# Antibody variants against a Bacilli helix-turn-helix protein

The target was a helix-turn-helix domain-containing protein from Bacilli.

Target sequence: MTVNVPIEFNQEIIEELVQLTKQRIEEEESKQSKAKELPPYPTRKQLKQQLKIGDTRLNNWIDHGLKVIPFGKETRFDREDVKQFLDSLKI

Starting antibody Fv, numbered sequentially along each chain: VH: QVQLVQSGAEVKKPGSSVKVSCKASGGTSNNITISWVRQAPGQGLEYLGWINPGRDYTKYNEKFKGRVTITADKSTSTAYMELSSLRSEDTAVYYCARGRLEPYGPIILQYWGQGTMVTVSS VL: DVVMTQSPLSLPVTLGQPASISCRSSQSLLDDEGNTYLYWFQQRPGQSPRRLIYKASERASGVPDRFSGSGSGTDFTLKISRVEAEDVGVYYCMQGYENPYTFGQGTKLEIK

The two are predicted to dock like this:
Amino acid sequence: MTVNVPIEFNQEIIEELVQLTKQRIEEEESKQSKAKELPPYPTRKQLKQQLKIGDTRLNNWIDHGLKVIPFGKETRFDREDVKQFLDSLKI
Amino acid sequence: QVQLVQSGAEVKKPGSSVKVSCKASGGTSNNITISWVRQAPGQGLEYLGWINPGRDYTKYNEKFKGRVTITADKSTSTAYMELSSLRSEDTAVYYCARGRLEPYGPIILQYWGQGTMVTVSS
Amino acid sequence: DVVMTQSPLSLPVTLGQPASISCRSSQSLLDDEGNTYLYWFQQRPGQSPRRLIYKASERASGVPDRFSGSGSGTDFTLKISRVEAEDVGVYYCMQGYENPYTFGQGTKLEIK
Repeated sequence: MTVNVPIEFNQEIIEELVQLTKQRIEEEESKQSKAKELPPYPTRKQLKQQLKIGDTRLNNWIDHGLKVIPFGKETRFDREDVKQFLDSLKI
Repeated sequence: QVQLVQSGAEVKKPGSSVKVSCKASGGTSNNITISWVRQAPGQGLEYLGWINPGRDYTKYNEKFKGRVTITADKSTSTAYMELSSLRSEDTAVYYCARGRLEPYGPIILQYWGQGTMVTVSS
Repeated sequence: DVVMTQSPLSLPVTLGQPASISCRSSQSLLDDEGNTYLYWFQQRPGQSPRRLIYKASERASGVPDRFSGSGSGTDFTLKISRVEAEDVGVYYCMQGYENPYTFGQGTKLEIK
């Protein structure tokens, strides 16, 4: 499980991501499988699905400084900026 | 302890501009938001917008589109709100308020400045 | 814009008695994660506002437990179980669901 550098919100979600990422991590050979890390420039849908968040929370993050990339009619994000934004929320 | 100190009262003529400052001291949060809210005499509260200086991000109430500008100077820990094309209806106490972002939602309007009275009269 | 409507607008109360303030939003403030974006503020005479309640029912740090919030969806209530002299002031509800964030008209609490 690599979920990218995992982005996590509560204890249960954190533990789920960690266990699935680290235990075989792998290895399934890999085989792998699993799309766990966000693509470099995820869409709203991809980000919501990976982080298990709703539209309101994502909109609040955008309204408070999560940067967006306009791609015509669609909104994309920079995976690295998402990580930095969430890191800035650590206590 | 977080403290927000605003600039002093101002009297302005219609058509001019005003710029109110809000200097923050204290506090430990990285992801700070500074909001601006006004209160006309004897009336309720109205949101103008906010800034996240660490993210270079500003959000406005569209009612004030084109008239309000919110900025910040990180080196002095000071936020500014400028309102242009002033009208008598803009007479109000202008407050700044500080909050922060957390993973489970923003903490907004947690600490408030003392308010700045802006009077617009001819 | 989401319209926030408070009642009553004026609330005279006898010391030691309970007080209740109603707030209604023009749309639901509940999101798909179960969070409710309703806040209550207190403004004592001559002072800046102070946050009392967030998430409809959570007391902010330092707020006495005689203050409580309840409600869901579009109908919300702030209750003070026993009014004290220091509770005089104006109480505002606010929605933080969508920009611009909007306040109710305020409820002036007075001791009669």

Binding was never measured; all structures and outcomes here are computed predictions.

## The heavy CDR2 loop

The first design modeled heavy R55K + Y57I + Y104E, and predicted binding appeared unaffected. Heavy Arg55 had formed a salt bridge with target Asp81, whereas lysine hydrogen-bonded to target Ser88. Heavy Ile57 kept only target His64 from tyrosine's broader footprint. A new salt bridge between light Asp32 and target Lys48 may have offset these losses. The starting antibody remained the parent, the best design so far.

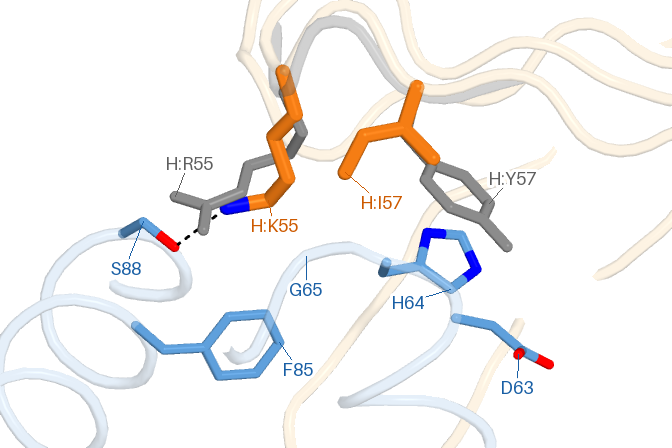
Heavy R55K + Y57I, overlaid in the new pose, with old side chains gray, new ones orange and target residues, including His64 and Ser88, blue. Throughout, dashed lines are the polar contacts of just the one model drawn; the text counts only contacts that most of the models share.

With heavy R55D + Y57M + Y104V in place, the target was predicted to be engaged less well than by the parent. No reliable pose emerged. Aspartate at heavy 55 might repel target Asp81, though the other changes could also have contributed.

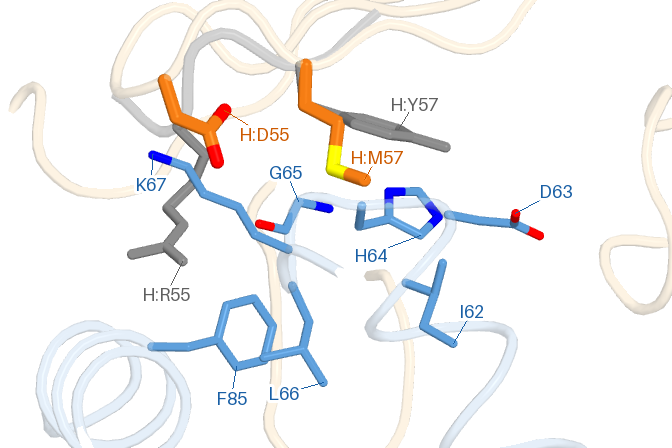
Heavy Y57M + R55D laid onto the parent's pose, beside target Asp63, His64, Gly65 and Lys67.

## Heavy CDR3 and the light chain

For heavy L101E + heavy I108R + light Y101E, the prediction was much looser binding. The antibody could not be placed with confidence. Heavy Leu101 had rested against target His64, Phe85 and Leu89, a largely hydrophobic patch where burying a carboxylate would probably be costly, but all three changes introduced charges.

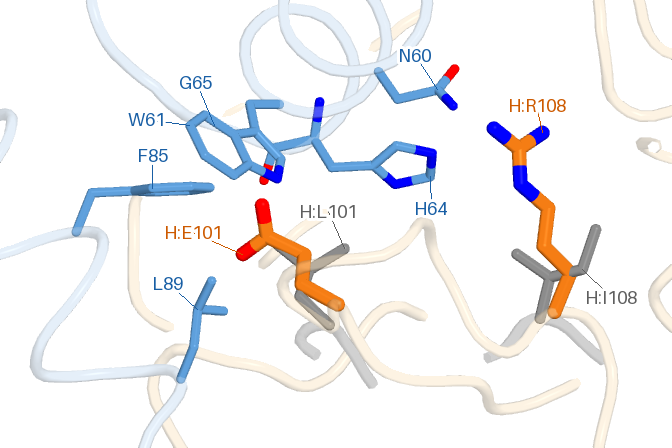
Heavy L101E + I108R laid onto the parent's pose, near target His64, Phe85 and Leu89.

The predicted consequence of heavy Y104L + light E33Y was greatly weakened binding. The pose was uncertain, leaving the parent's contacts as the only clue. Heavy Tyr104 had merely grazed target Arg57, while light Glu33 had formed a salt bridge with it and hydrogen-bonded to the target Gly54 backbone. Losing the glutamate seemed the likelier cause.

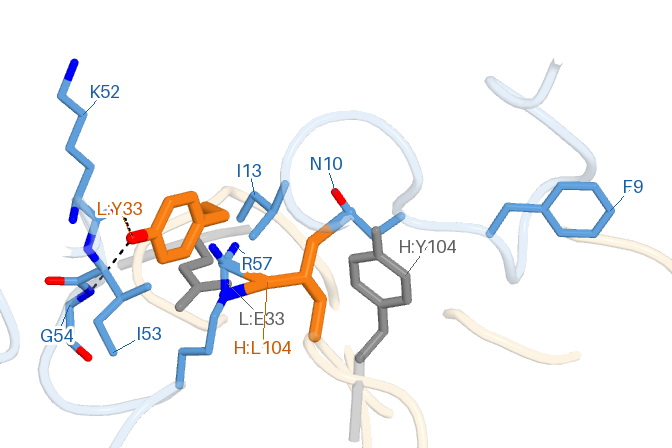
Light E33Y + heavy Y104L with target Ile53, Gly54 and Arg57.

Carrying light Y101W, the antibody was predicted to bind like the parent, which was retained. Tyrosine's hydrogen bond to target His64 disappeared, and tryptophan found no lasting partner. Heavy Asn52 and Arg55 gained contacts with that histidine, perhaps compensating, although other heavy CDR2 contacts lapsed.

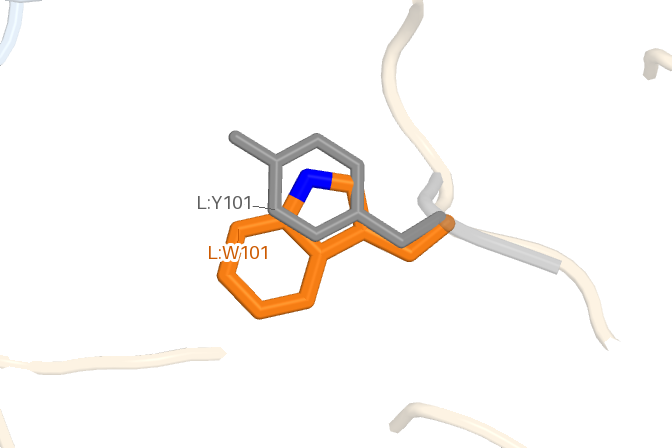
Light Y101W, overlaid in the new pose, with no target residue near enough to draw.

Modeling heavy L101F + light E33V suggested impaired binding, with no dependable pose. Valine could not reproduce the salt bridge from light Glu33 to target Arg57. Phenylalanine kept heavy 101 hydrophobic, but might have been too bulky for leucine's place beside target Phe85.

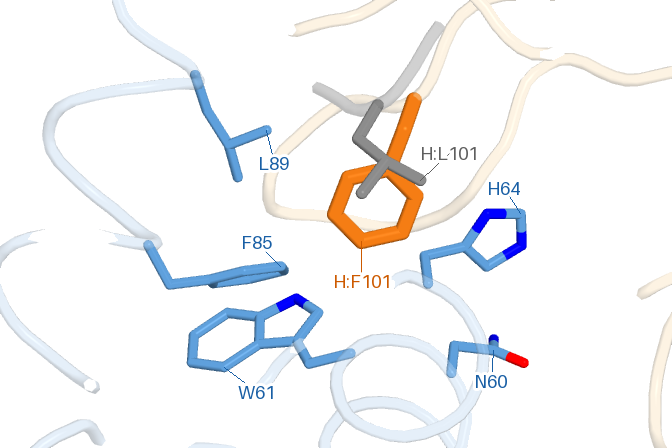
Heavy L101F with target Trp61, His64, Phe85 and Leu89.

## Around target His64 and Ser88

With heavy R55Q + heavy Y104S + light N99T in place, predicted engagement improved, and this design became the parent. Heavy Gln55 gave up the salt bridge to target Asp81 but hydrogen-bonded to target Ser88 and removed a positive charge from beside target Lys67. Heavy Ser104 and light Thr99 only brushed the target, while heavy Asn30 gained a hydrogen bond to the target Lys90 backbone. No single change could be credited.

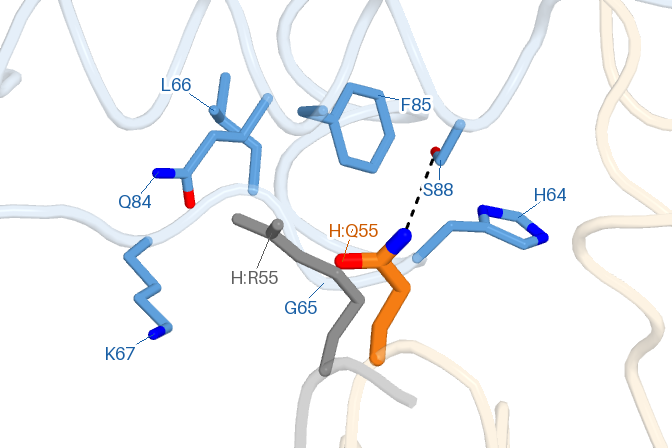
Heavy R55Q with target Gly65, Lys67, Phe85 and Ser88.

As for heavy N52F, the prediction was tighter binding, and the change was kept. Asparagine had hydrogen-bonded to the target His64 backbone; phenylalanine instead lay against target His64 and Ser88. The pose shifted, bringing heavy Trp50 against the same histidine and costing heavy Asn30 and Asn31 their hydrogen bonds. Because this change came alone, it suggested that aromatic packing suited the site better than a small polar group.

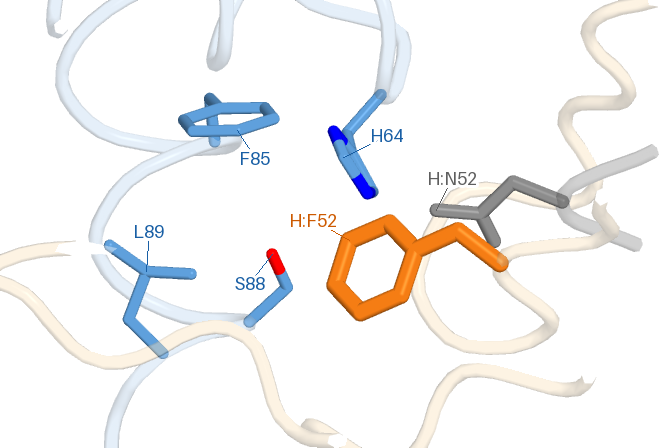
Heavy N52F with target His64, Phe85, Ser88 and Leu89.

## Heavy CDR3 and its neighboring loops

The computed consequence of heavy Q55R + P103Y was strengthened binding, making this the new parent. Heavy Arg55 recovered its salt bridge to target Asp81. Heavy Tyr103 kept proline's backbone hydrogen bond to target Arg57, but exchanged contact with target Leu89 for Trp61 and Leu86 and hydrogen-bonded to the target Leu51 backbone. The larger ring plausibly reached hydrophobic surface that proline could not, although either change could have driven the gain.

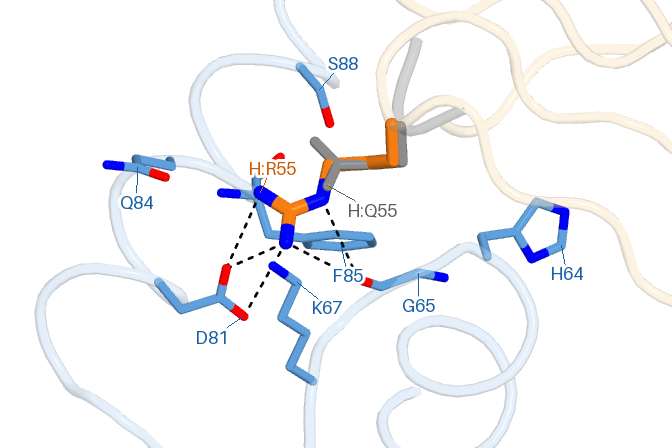
Heavy Q55R with target Gly65, Lys67, Asp81 and Phe85.

Carrying heavy L101M + light E33H, the antibody was expected to bind far worse than the parent. Heavy Met101 still met target His64 and Leu89 but lost Phe85. Light His33 preserved the hydrogen bond to target Gly54 without the salt bridge to Arg57, and light Asp32 lost its bridge to target Lys48. Occupying the same sites was apparently no substitute for matching their shape and charge.

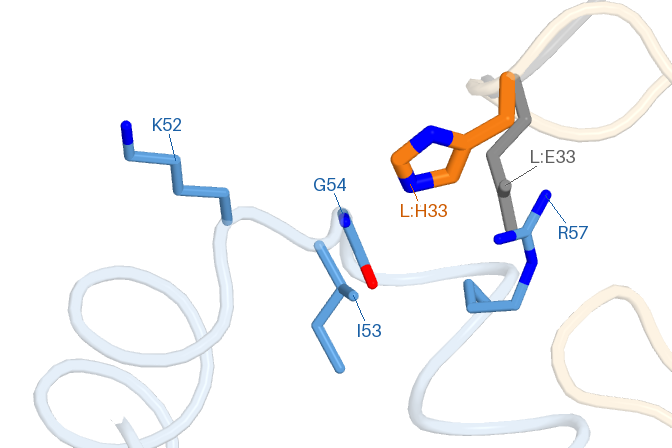
Light E33H, overlaid in the new pose, with target Ile53, Gly54 and Arg57.

The next design modeled heavy R55N + Y103F, which appeared to impair binding. The shorter, neutral heavy Asn55 hydrogen-bonded to the target His64 backbone but lost arginine's salt bridge and packing. Heavy Phe103 stayed against target Trp61 and Leu86 but, lacking a hydroxyl, made no bond to target Leu51. Either loss could have mattered.

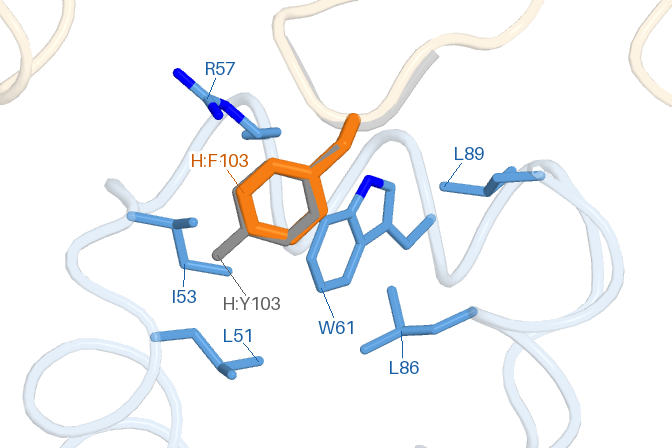
Heavy Y103F with target Leu51, Arg57, Trp61 and Leu86.

## Along the target helix from Asp55 to His64

With heavy T33A + heavy W50L + light T99Q in place, predicted engagement was far worse than the parent's, and the pose was unresolved. Both threonines had been marginal contacts. Heavy Trp50, however, had packed against and hydrogen-bonded to target Asp63 and His64. Leucine lacks its broad ring and hydrogen-bond donor, making that change the main suspect.

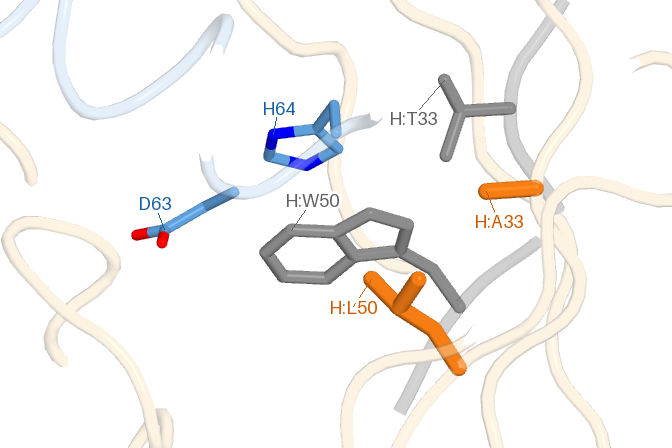
Heavy W50L + T33A with target Asp63 and His64.

For light D32S + Y97F, predicted binding matched the parent, which stayed in place. Light Ser32 gave up an attraction to target Lys48 but also escaped the like charge of target Asp55, effects that may have canceled. Light Phe97 leaned on target Thr56 as tyrosine had, suggesting the hydroxyl was dispensable.

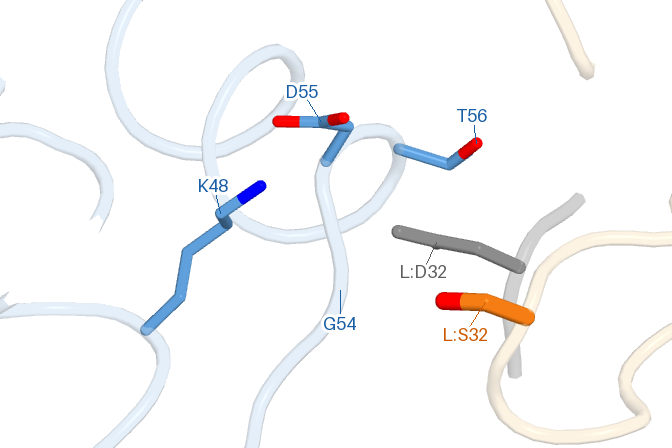
Light D32S with target Lys48, Gly54, Asp55 and Thr56.

The predicted result of heavy R55Q + Y57E was weakened binding. The antibody adopted a different pose, with heavy Gln55 against target Pro39, Pro40 and Tyr41, and heavy Glu57 paired with target Arg76. Glutamine had been acceptable earlier, so suspicion fell on replacing the heavy Tyr57 ring with a negative charge beside target Asp63.

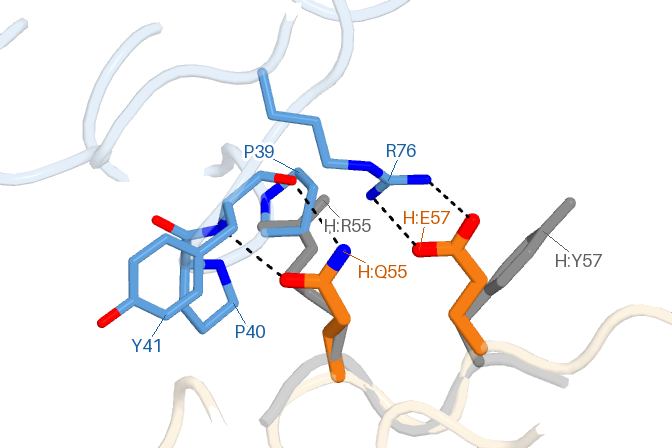
Heavy R55Q + Y57E, overlaid in the new pose, with target Pro39, Pro40, Tyr41 and Arg76.

Carrying heavy G105D + P106Q, the antibody was predicted to bind like the parent, and neither change was kept. Heavy Asp105 only skimmed target Arg57, while heavy Gln106 replaced proline's packing against target Asn60 with a hydrogen bond. Any benefit may have been offset as heavy Trp50 lost its hydrogen bond to target His64 and heavy Leu101 lost touch with target Phe85.

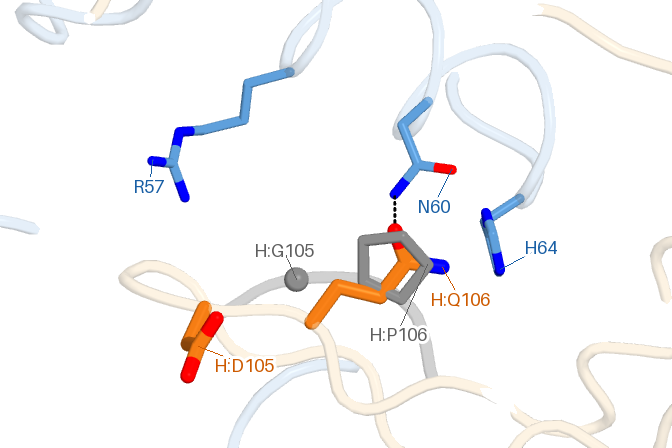
Heavy P106Q + G105D with target Arg57, Asn60 and His64.

## The whole interface

The best design overall came from heavy Q55R + P103Y. It differed from the start by heavy N52F + P103Y + Y104S and light N99T, and was predicted to bind far better, with a confidently modeled interface.

Final sequence: VH: QVQLVQSGAEVKKPGSSVKVSCKASGGTSNNITISWVRQAPGQGLEYLGWIFPGRDYTKYNEKFKGRVTITADKSTSTAYMELSSLRSEDTAVYYCARGRLEYSGPIILQYWGQGTMVTVSS VL: DVVMTQSPLSLPVTLGQPASISCRSSQSLLDDEGNTYLYWFQQRPGQSPRRLIYKASERASGVPDRFSGSGSGTDFTLKISRVEAEDVGVYYCMQGYETPYTFGQGTKLEIK

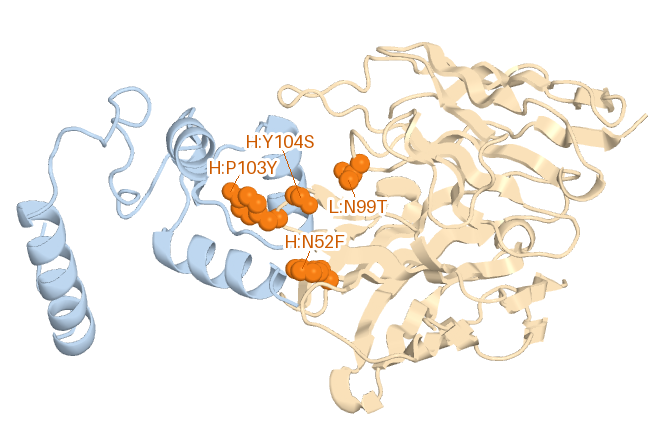
The final complex, with the target pale blue, the antibody pale orange and side chains that differ from the start as orange spheres.

The predictions favored aromatic side chains around target His64: tryptophan at heavy 50, phenylalanine at heavy 52 and tyrosine at heavy 57, with only the phenylalanine's benefit shown in isolation. They also favored leucine at heavy 101 against target Phe85 and Leu89, tyrosine at heavy 103 reaching target Trp61 and Leu51, and glutamate at light 33 opposite target Arg57. Arginine at heavy 55 paired with target Asp81, though lysine and glutamine were acceptable in some combinations.

Light 32, 97 and 101 and heavy 104 to 106 tolerated some variation. On the evidence of combined changes, the predictions argued against acidic side chains at heavy 55, 57 or 101, and against replacing heavy Trp50, heavy Leu101 or light Glu33.